# Designing a minibinder against an RNA 2',3'-cyclic phosphodiesterase

The surface we are covering combines a strand-rich face, studded with aromatic and basic side chains, with neighbouring loops and a stretch of helix. It belongs to an RNA 2',3'-cyclic phosphodiesterase from unclassified Candidatus Micrarchaeota. Every structure and binding outcome here is computed rather than measured.

Target sequence: MHLWFGEASPMRLFIGMQIGKSMINGYDELSGELARIDWVKPIQPNQMHLTLKFIGDYPDEKVPELAESLAAVKFSGFMLRLQGIGVFPDVERARIVWIGCKSAELAALAKKIAAATKGTGDEREFSGHLTIGRIKTIKDKNQMITLLSRYGARQFGEVNVGSFELVKSTLTNDGAIYATVRKFDSHDG

Starting binder, 64 residues: MKRKFRYPVMVYEPLDPENAEEAEEKSDEIFDTLGGDDAASVAEALQEARKYFRITEREEEVEE

In silico complex, binder last:
């Protein structure tokens, strides 16, 4: 039996890249539209991340080894287009709303990160999502359809992807607090 | 005055069509029991729920 000593405890980890509202063309318009739908809860702008992999609780003493595995991931910087919005799982039962982040380069990076963190999380095909809202229960299907029609092909700009981060999430009474454990830069020749 | 728009969309379908109800129930259970309401907690829920779905890209059409 292993005992935790002192202040040691598991870290709640994910791997991603921060996407601030200033990087999203037309964010204020879209955020305002989401706020008018009283059964949609917008994600706070300072918490918007493109999540490449959610790890969850991870032993504090093993975090340095995880970070070294991630440091070995090599990738070149690329531009990521933010386009359209979607929901999961579908319009009838939607639980989240996101901005689309489809990119072959992003998918390739996510695949390398998955290989470097094997034994944690989901190994299924990556699909790029920037979560912007959550839904407990849809109250008006037509409101959702209207939103998707208006923003389904909308261009929200481009983001330069030059790094990814290993992030610690701490849940508090006032919400989550994110702290970067380590940042990993692209390998641009 | 009605206008139709076509756009590409990522659609999630039950991984096993013969067990579609199970996939939907698991997704609802996961999202109903979220530990937090932040982006990371939503990503955790999505990662777990996606075990019961596959992702396809299709073109959808909606009316204005």
């Amino acid at each position: 039996m292993h005992l935790w000593f002192g202040e040691a405890s598991p870290m709640r980890l994910f791997i991603g890249m921060q996407i601030g509202k200033s990087m999203i063309n037309g964010y204020d318009e879209l955020s305002g539209e989401l706020a008018r739908i009283d059964w949609v809860k917008p994600i706070q702008p300072n918490q918007m991340h493109l999540t490449l992999k959610f790890i969850g609780d991870y032993p504090d003493e093993k975090v340095p080894e995880l970070a070294e595995s991630l440091a070995a991931v090599k990738f070149s910087g690329f531009m990521l287009r933010l386009q359209g919005i979607g929901v999961f799982p579908d319009v009838e039962r939607a639980r989240i709303v996101w901005i689309g982040c489809k990119s072959a380069e992003l998918a390739a990076l996510a695949k390398k990160i998955a290989a470097a963190t094997k034994g944690t999380g989901d190994e299924r095909e990556f699909s790029g999502h920037l979560t912007i809202g959550r839904i407990k229960t849809i109250k008006d299907k037509n409101q959702m359809i209207t939103l998707l029609s208006r923003y389904g092909a909308r261009q929200f700009g481009e983001v330069n992807v030059g790094s990814f981060e290993l992030v610690k999430s701490t849940l508090t009474n006032d919400g989550a607090i994110y702290a970067t454990v380590r940042k990993f830069d692209s390998h641009d020749g | 005055m009605k206008r139709k728009f076509r756009y590409p969309v990522m659609v999630y379908e039950p991984l096993d069509p013969e067990n579609a109800e199970e996939a939907e129930e698991k997704s609802d259970e996961i999202f109903d029991t979220l530990g937090g309401d932040d982006a990371a907690s939503v990503a955790e829920a999505l990662q777990e729920a996606r075990k019961y779905f596959r992702i396809t890209e299709r073109e959808e059409e909606v009316e204005e």

The binder's first helix meets target Phe88, Arg93 and Arg95, while its second lies across target Phe14, Thr51, Phe54 and Tyr178. Each mutant is compared with the parent sequence, meaning the best design so far. Substitutions are always in the binder.

## 1. Ala40→Arg/Val42→Lys/Ala43→Leu

This mutant may well bind far less tightly than the parent sequence, according to the prediction. In the parent's second helix, Ala40 rests on target Phe14 and Tyr178, Val42 on Ile96 and Thr131, and Ala43 on Thr51. The mutant finds no reliable pose. Crowding or buried charge is plausible, but we cannot single out one substitution.

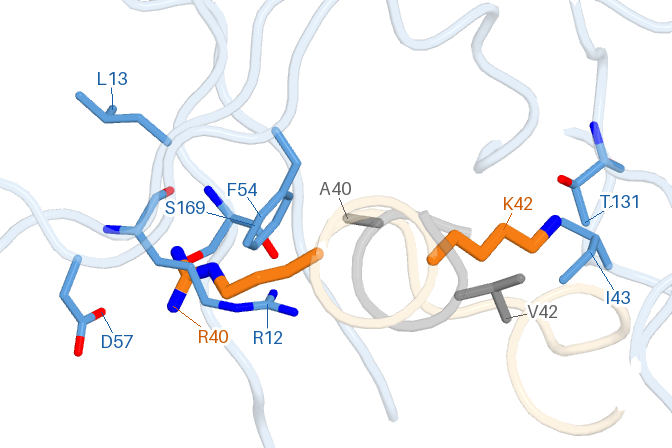
Ala40→Arg and Val42→Lys laid onto the earlier pose near target Arg12, Phe54 and Thr131, with old side chains gray, new ones orange and target residues blue. Each close-up shows one of several predicted models, with close polar atoms joined by dashes; the text counts only contacts that most of the models share.

## 2. Tyr7→Leu/Asp28→Arg

With Tyr7→Leu/Asp28→Arg in place, predicted binding stays about level. Position 7, in the first strand, trades target Gly152 for Leu148, while position 28, in the first helix, loses its salt bridges to target Arg93 and Arg95. The pose shifts and binder Phe5 settles on the target helix, so gains may offset losses.

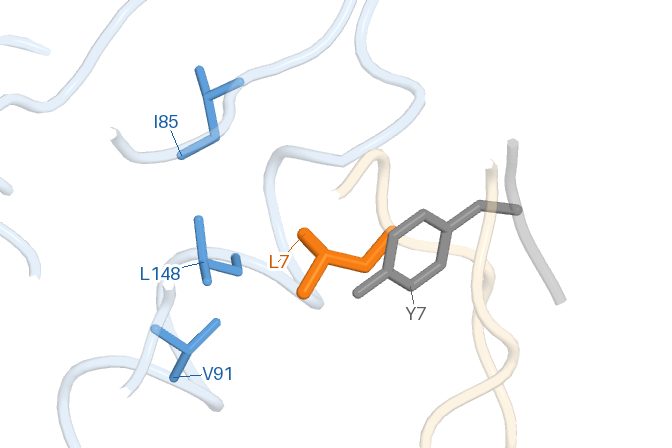
Tyr7→Leu near target Ile85, Val91 and Leu148, with the old binder laid onto the new pose.

## 3. Phe31→Leu

In terms of modelled binding, Phe31→Leu leaves the binder roughly on par with the parent sequence. This first-helix position keeps target Phe88 and Arg95, loses Ile96 and gains a backbone hydrogen bond to Arg134. A smaller hydrophobic side chain apparently suffices.

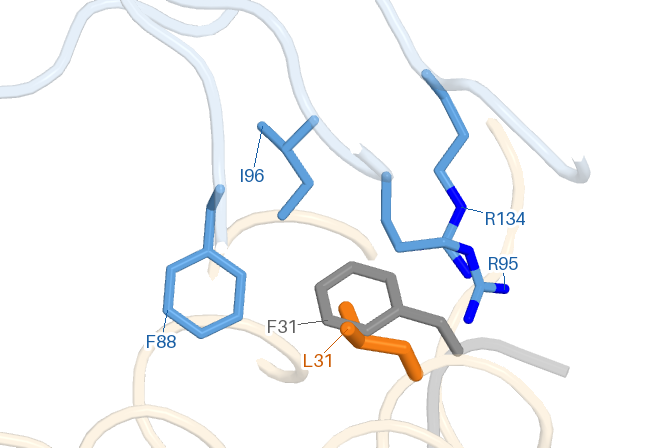
Phe31→Leu beside target Phe88, Arg95, Ile96 and Arg134.

## 4. Ala43→Lys

Ala43→Lys appears detrimental to predicted binding. Alanine fits against target Thr51, whereas lysine leaves the binder without a dependable pose. The site probably has little room for a long, charged side chain.

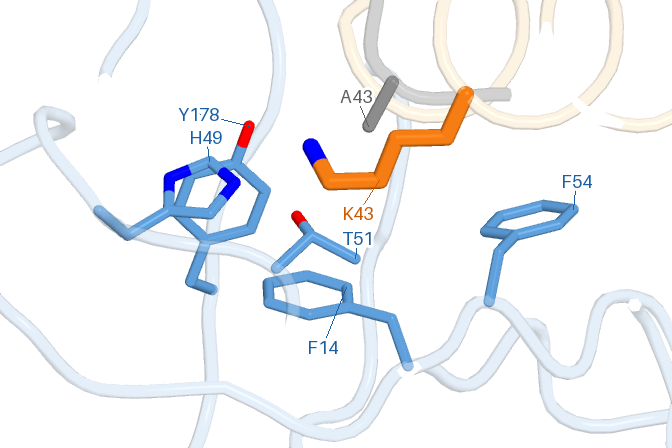
Ala43→Lys among target Phe14, Thr51, Phe54 and Tyr178.

## 5. Phe31→Glu/Ala43→Leu

This mutant is expected to bind far less tightly than the parent sequence. No convincing pose emerges. Glutamate puts a charge where binder Phe31 covered target Phe88 and Ile96, and leucine adds bulk against target Thr51. Either could be responsible, although every mutant enlarging position 43 has lost its pose.

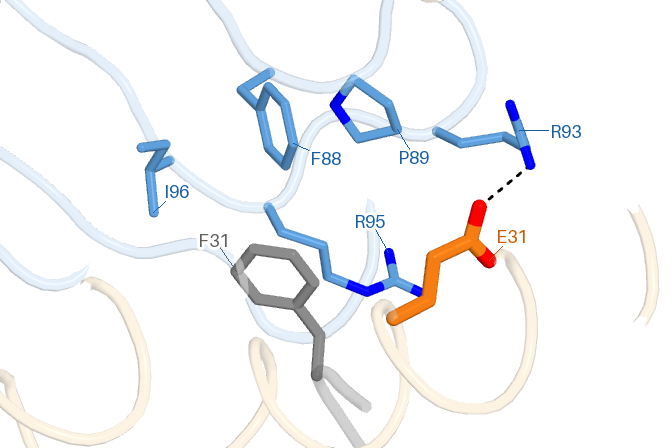
Phe31→Glu near target Phe88, Arg95 and Ile96.

## 6. Tyr7→Val/Leu34→Ile/Ala39→Ser

With these substitutions in place, predicted binding rises. Val7 packs against target Leu148 instead of Gly152, and loop position 34, previously without steady contact, forms a backbone hydrogen bond to target Arg134. At the start of the second helix, Ala39 made a backbone hydrogen bond to target Tyr178; Ser39 offers a hydroxyl to the backbone of target Gln47 and His49. Binder Phe5 also engages the target helix. The credit cannot be divided, and all three substitutions enter the parent sequence.

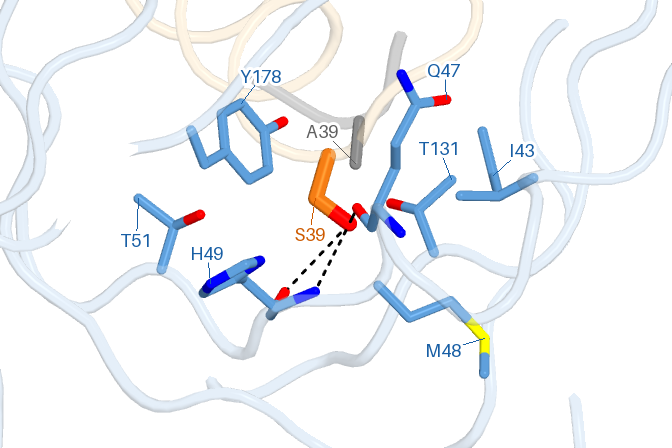
Ala39→Ser beside target Gln47, Met48, His49 and Tyr178.

## 7. Glu44→Lys

Glu44→Lys presumably makes the binder inferior to the parent sequence in modelled binding. Both side chains reach from the second helix to target Phe54, but only glutamate forms a salt bridge with target Arg12. Replacing that attraction with like charges is the likely cost.

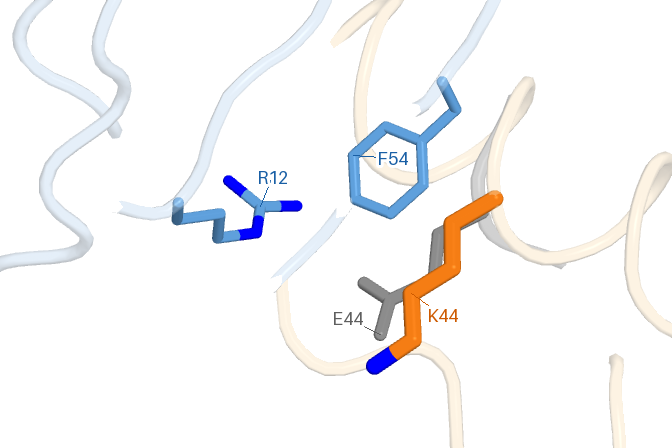
Glu44→Lys beside target Arg12 and Phe54.

## 8. Val11→Ser/Ser27→Ile

Val11→Ser/Ser27→Ile appears beneficial to predicted binding. Position 11, in the first strand, only grazes target Pro89 before and after. In the first helix, Ser27 had no lasting contact, whereas Ile27 packs against target Phe88. Added hydrophobic cover is a reasonable explanation, though it is not tested separately. Both substitutions are carried forward.

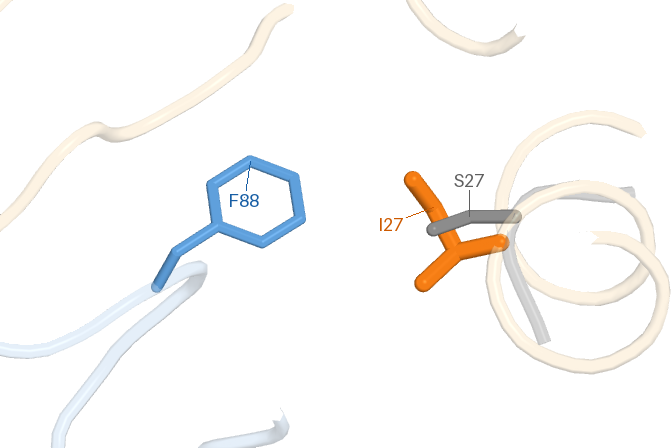
Ser27→Ile beside target Phe88.

## 9. Phe5→Tyr/Leu46→Ile

The prediction suggests that this mutant may well bind less tightly than the parent sequence. In the first strand, Tyr5 keeps target Ile145 and Ser149 but loses Leu148. In the second helix, Leu46 lay against target Phe88, whereas β-branched Ile46 merely brushes Ile96 and His129. Either loss of hydrophobic packing could matter.

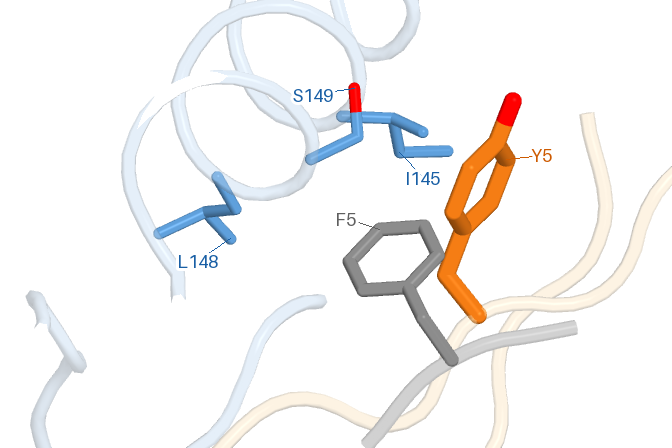
Phe5→Tyr near target Ile145, Leu148 and Ser149.

## 10. Asp28→Glu

With Asp28→Glu in place, computed binding is essentially unchanged. Both acids form a salt bridge with target Arg95, whose flexible side chain presumably accommodates the extra methylene. The parent sequence keeps aspartate.

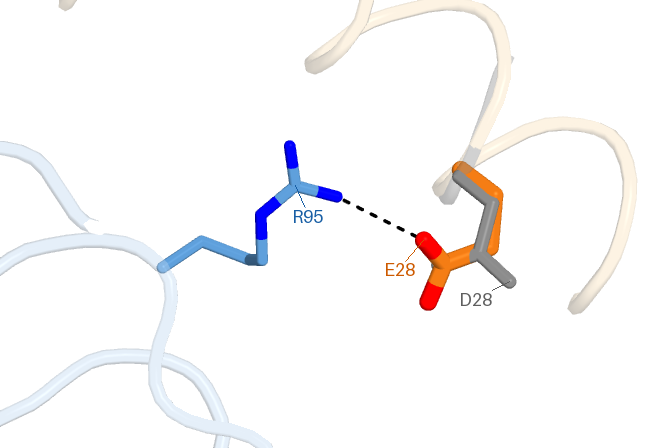
Asp28→Glu beside target Arg95.

## 11. Ala49→Leu

For predicted binding, Ala49→Leu makes the binder superior to the parent sequence. In this parent, Ala49 of the second helix has no steady target contact, while leucine reaches target Phe88. Covering more of that ring probably helps, although the first strand's contacts also rearrange. Leu49 is retained.

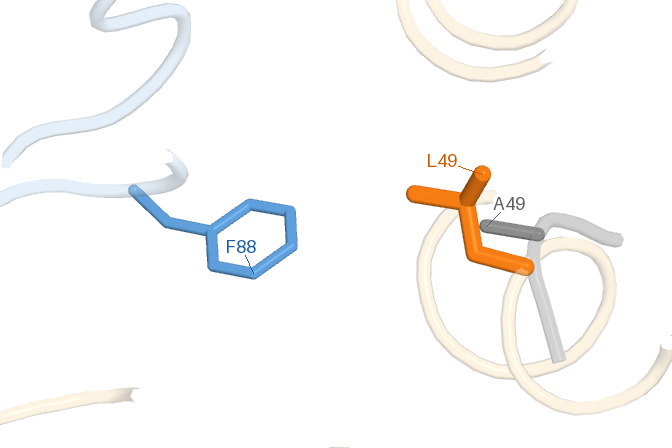
Ala49→Leu beside target Phe88.

## 12. Met10→Tyr

Met10→Tyr appears strongly detrimental to modelled binding. Both side chains pack from the first strand against target Phe88, Trp98 and His129, and tyrosine even adds a hydrogen bond to His129. These contacts do not explain the drop. Perhaps a rigid, polar ring fits poorly where flexible methionine adapts.

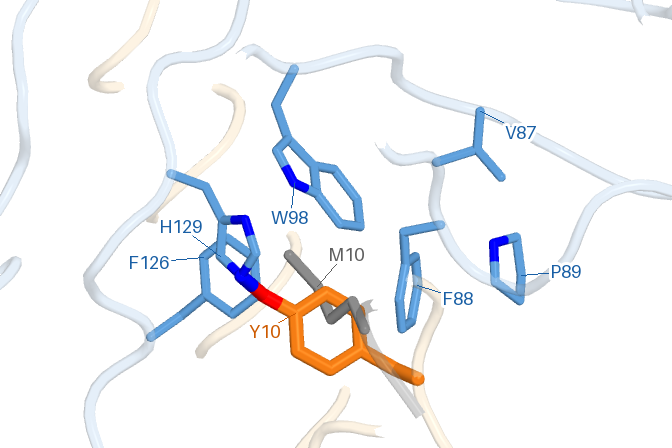
Met10→Tyr among target Phe88, Trp98, Phe126 and His129.

## 13. Glu24→Asp/Glu59→Leu

This mutant is expected to bind about as tightly as the parent sequence, which therefore stands. Asp24, in the first helix, preserves the salt bridge to target Arg93. In the second strand, Glu59 only skims target Gln83 and Lys102, so little seems lost when leucine makes no steady contact.

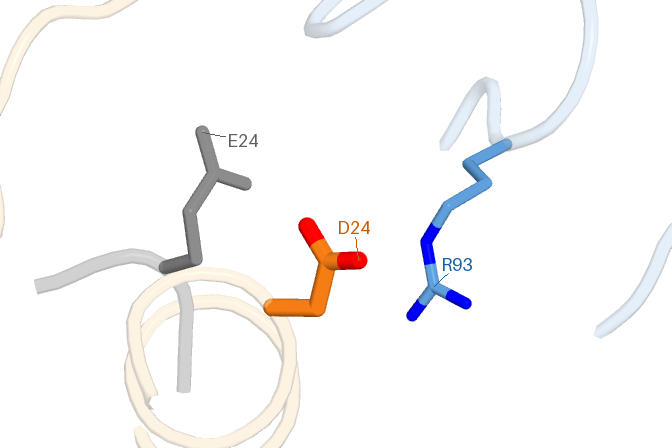
Glu24→Asp beside target Arg93.

## 14. Asp32→Trp

With Asp32→Trp in place, predicted binding falls. This first-helix position gives up its salt bridge with target Arg95 and leans on target Lys136 instead. The new packing seems poor compensation for the charge pair.

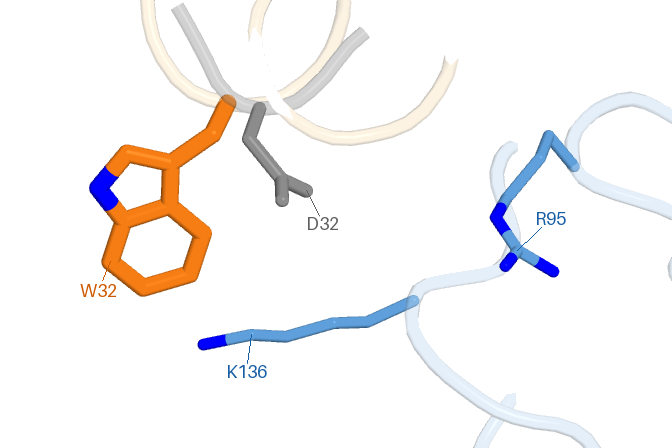
Asp32→Trp near target Arg95 and Lys136.

## 15. Phe53→Ala

In terms of computed binding, Phe53→Ala puts the binder ahead of the parent sequence, and it is kept. In this background, neither residue at this second-strand position steadily touches the target, so direct contacts offer no explanation. Binder Phe5 returns to target Ile145, Leu148 and Ser149, but it also does so in mutants that fare worse.

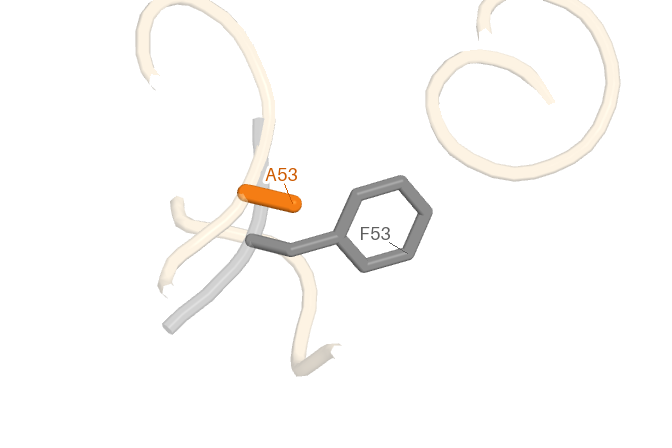
Phe53→Ala, with no target residue close enough to be drawn.

## What this target wants

The best design carries Tyr7→Val/Val11→Ser/Ser27→Ile/Leu34→Ile/Ala39→Ser/Ala49→Leu/Phe53→Ala. It is predicted to bind far better than the start, with a confidently modelled interface.

Final binder: MKRKFRVPVMSYEPLDPENAEEAEEKIDEIFDTIGGDDSASVAEALQELRKYARITEREEEVEE

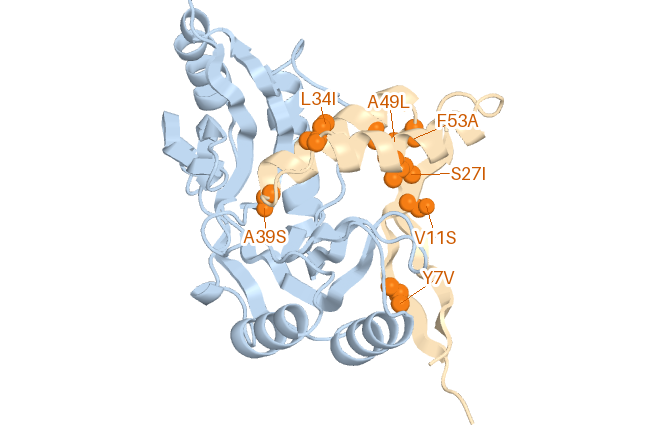
The final complex, with the target pale blue, the binder pale orange and side chains that differ from the start as orange spheres.

The predictions favor hydrophobic cover around target Phe88 and Pro89, supplied by binder Met10, Ile27, Phe31, Leu46 and Leu49, with leucine tolerated at 31. Alongside, binder Pro8 and Met10 make backbone hydrogen bonds with target Val87, while binder Phe5 and Val7 rest on target Leu148.

In the second helix, the models favor compact side chains at 39, 40, 42 and 43, with Ser39 bonding to the target backbone. They also favor acids at binder positions 32 and 44, facing target Arg95 and Arg12. Either acid serves at 24 and 28, and alanine is preferred over phenylalanine at 53.

The changes to avoid, on these predictions, are enlarging binder Ala43, placing tyrosine at 10, reversing the charge at 44 and trading the acid at 32 for aromatic bulk.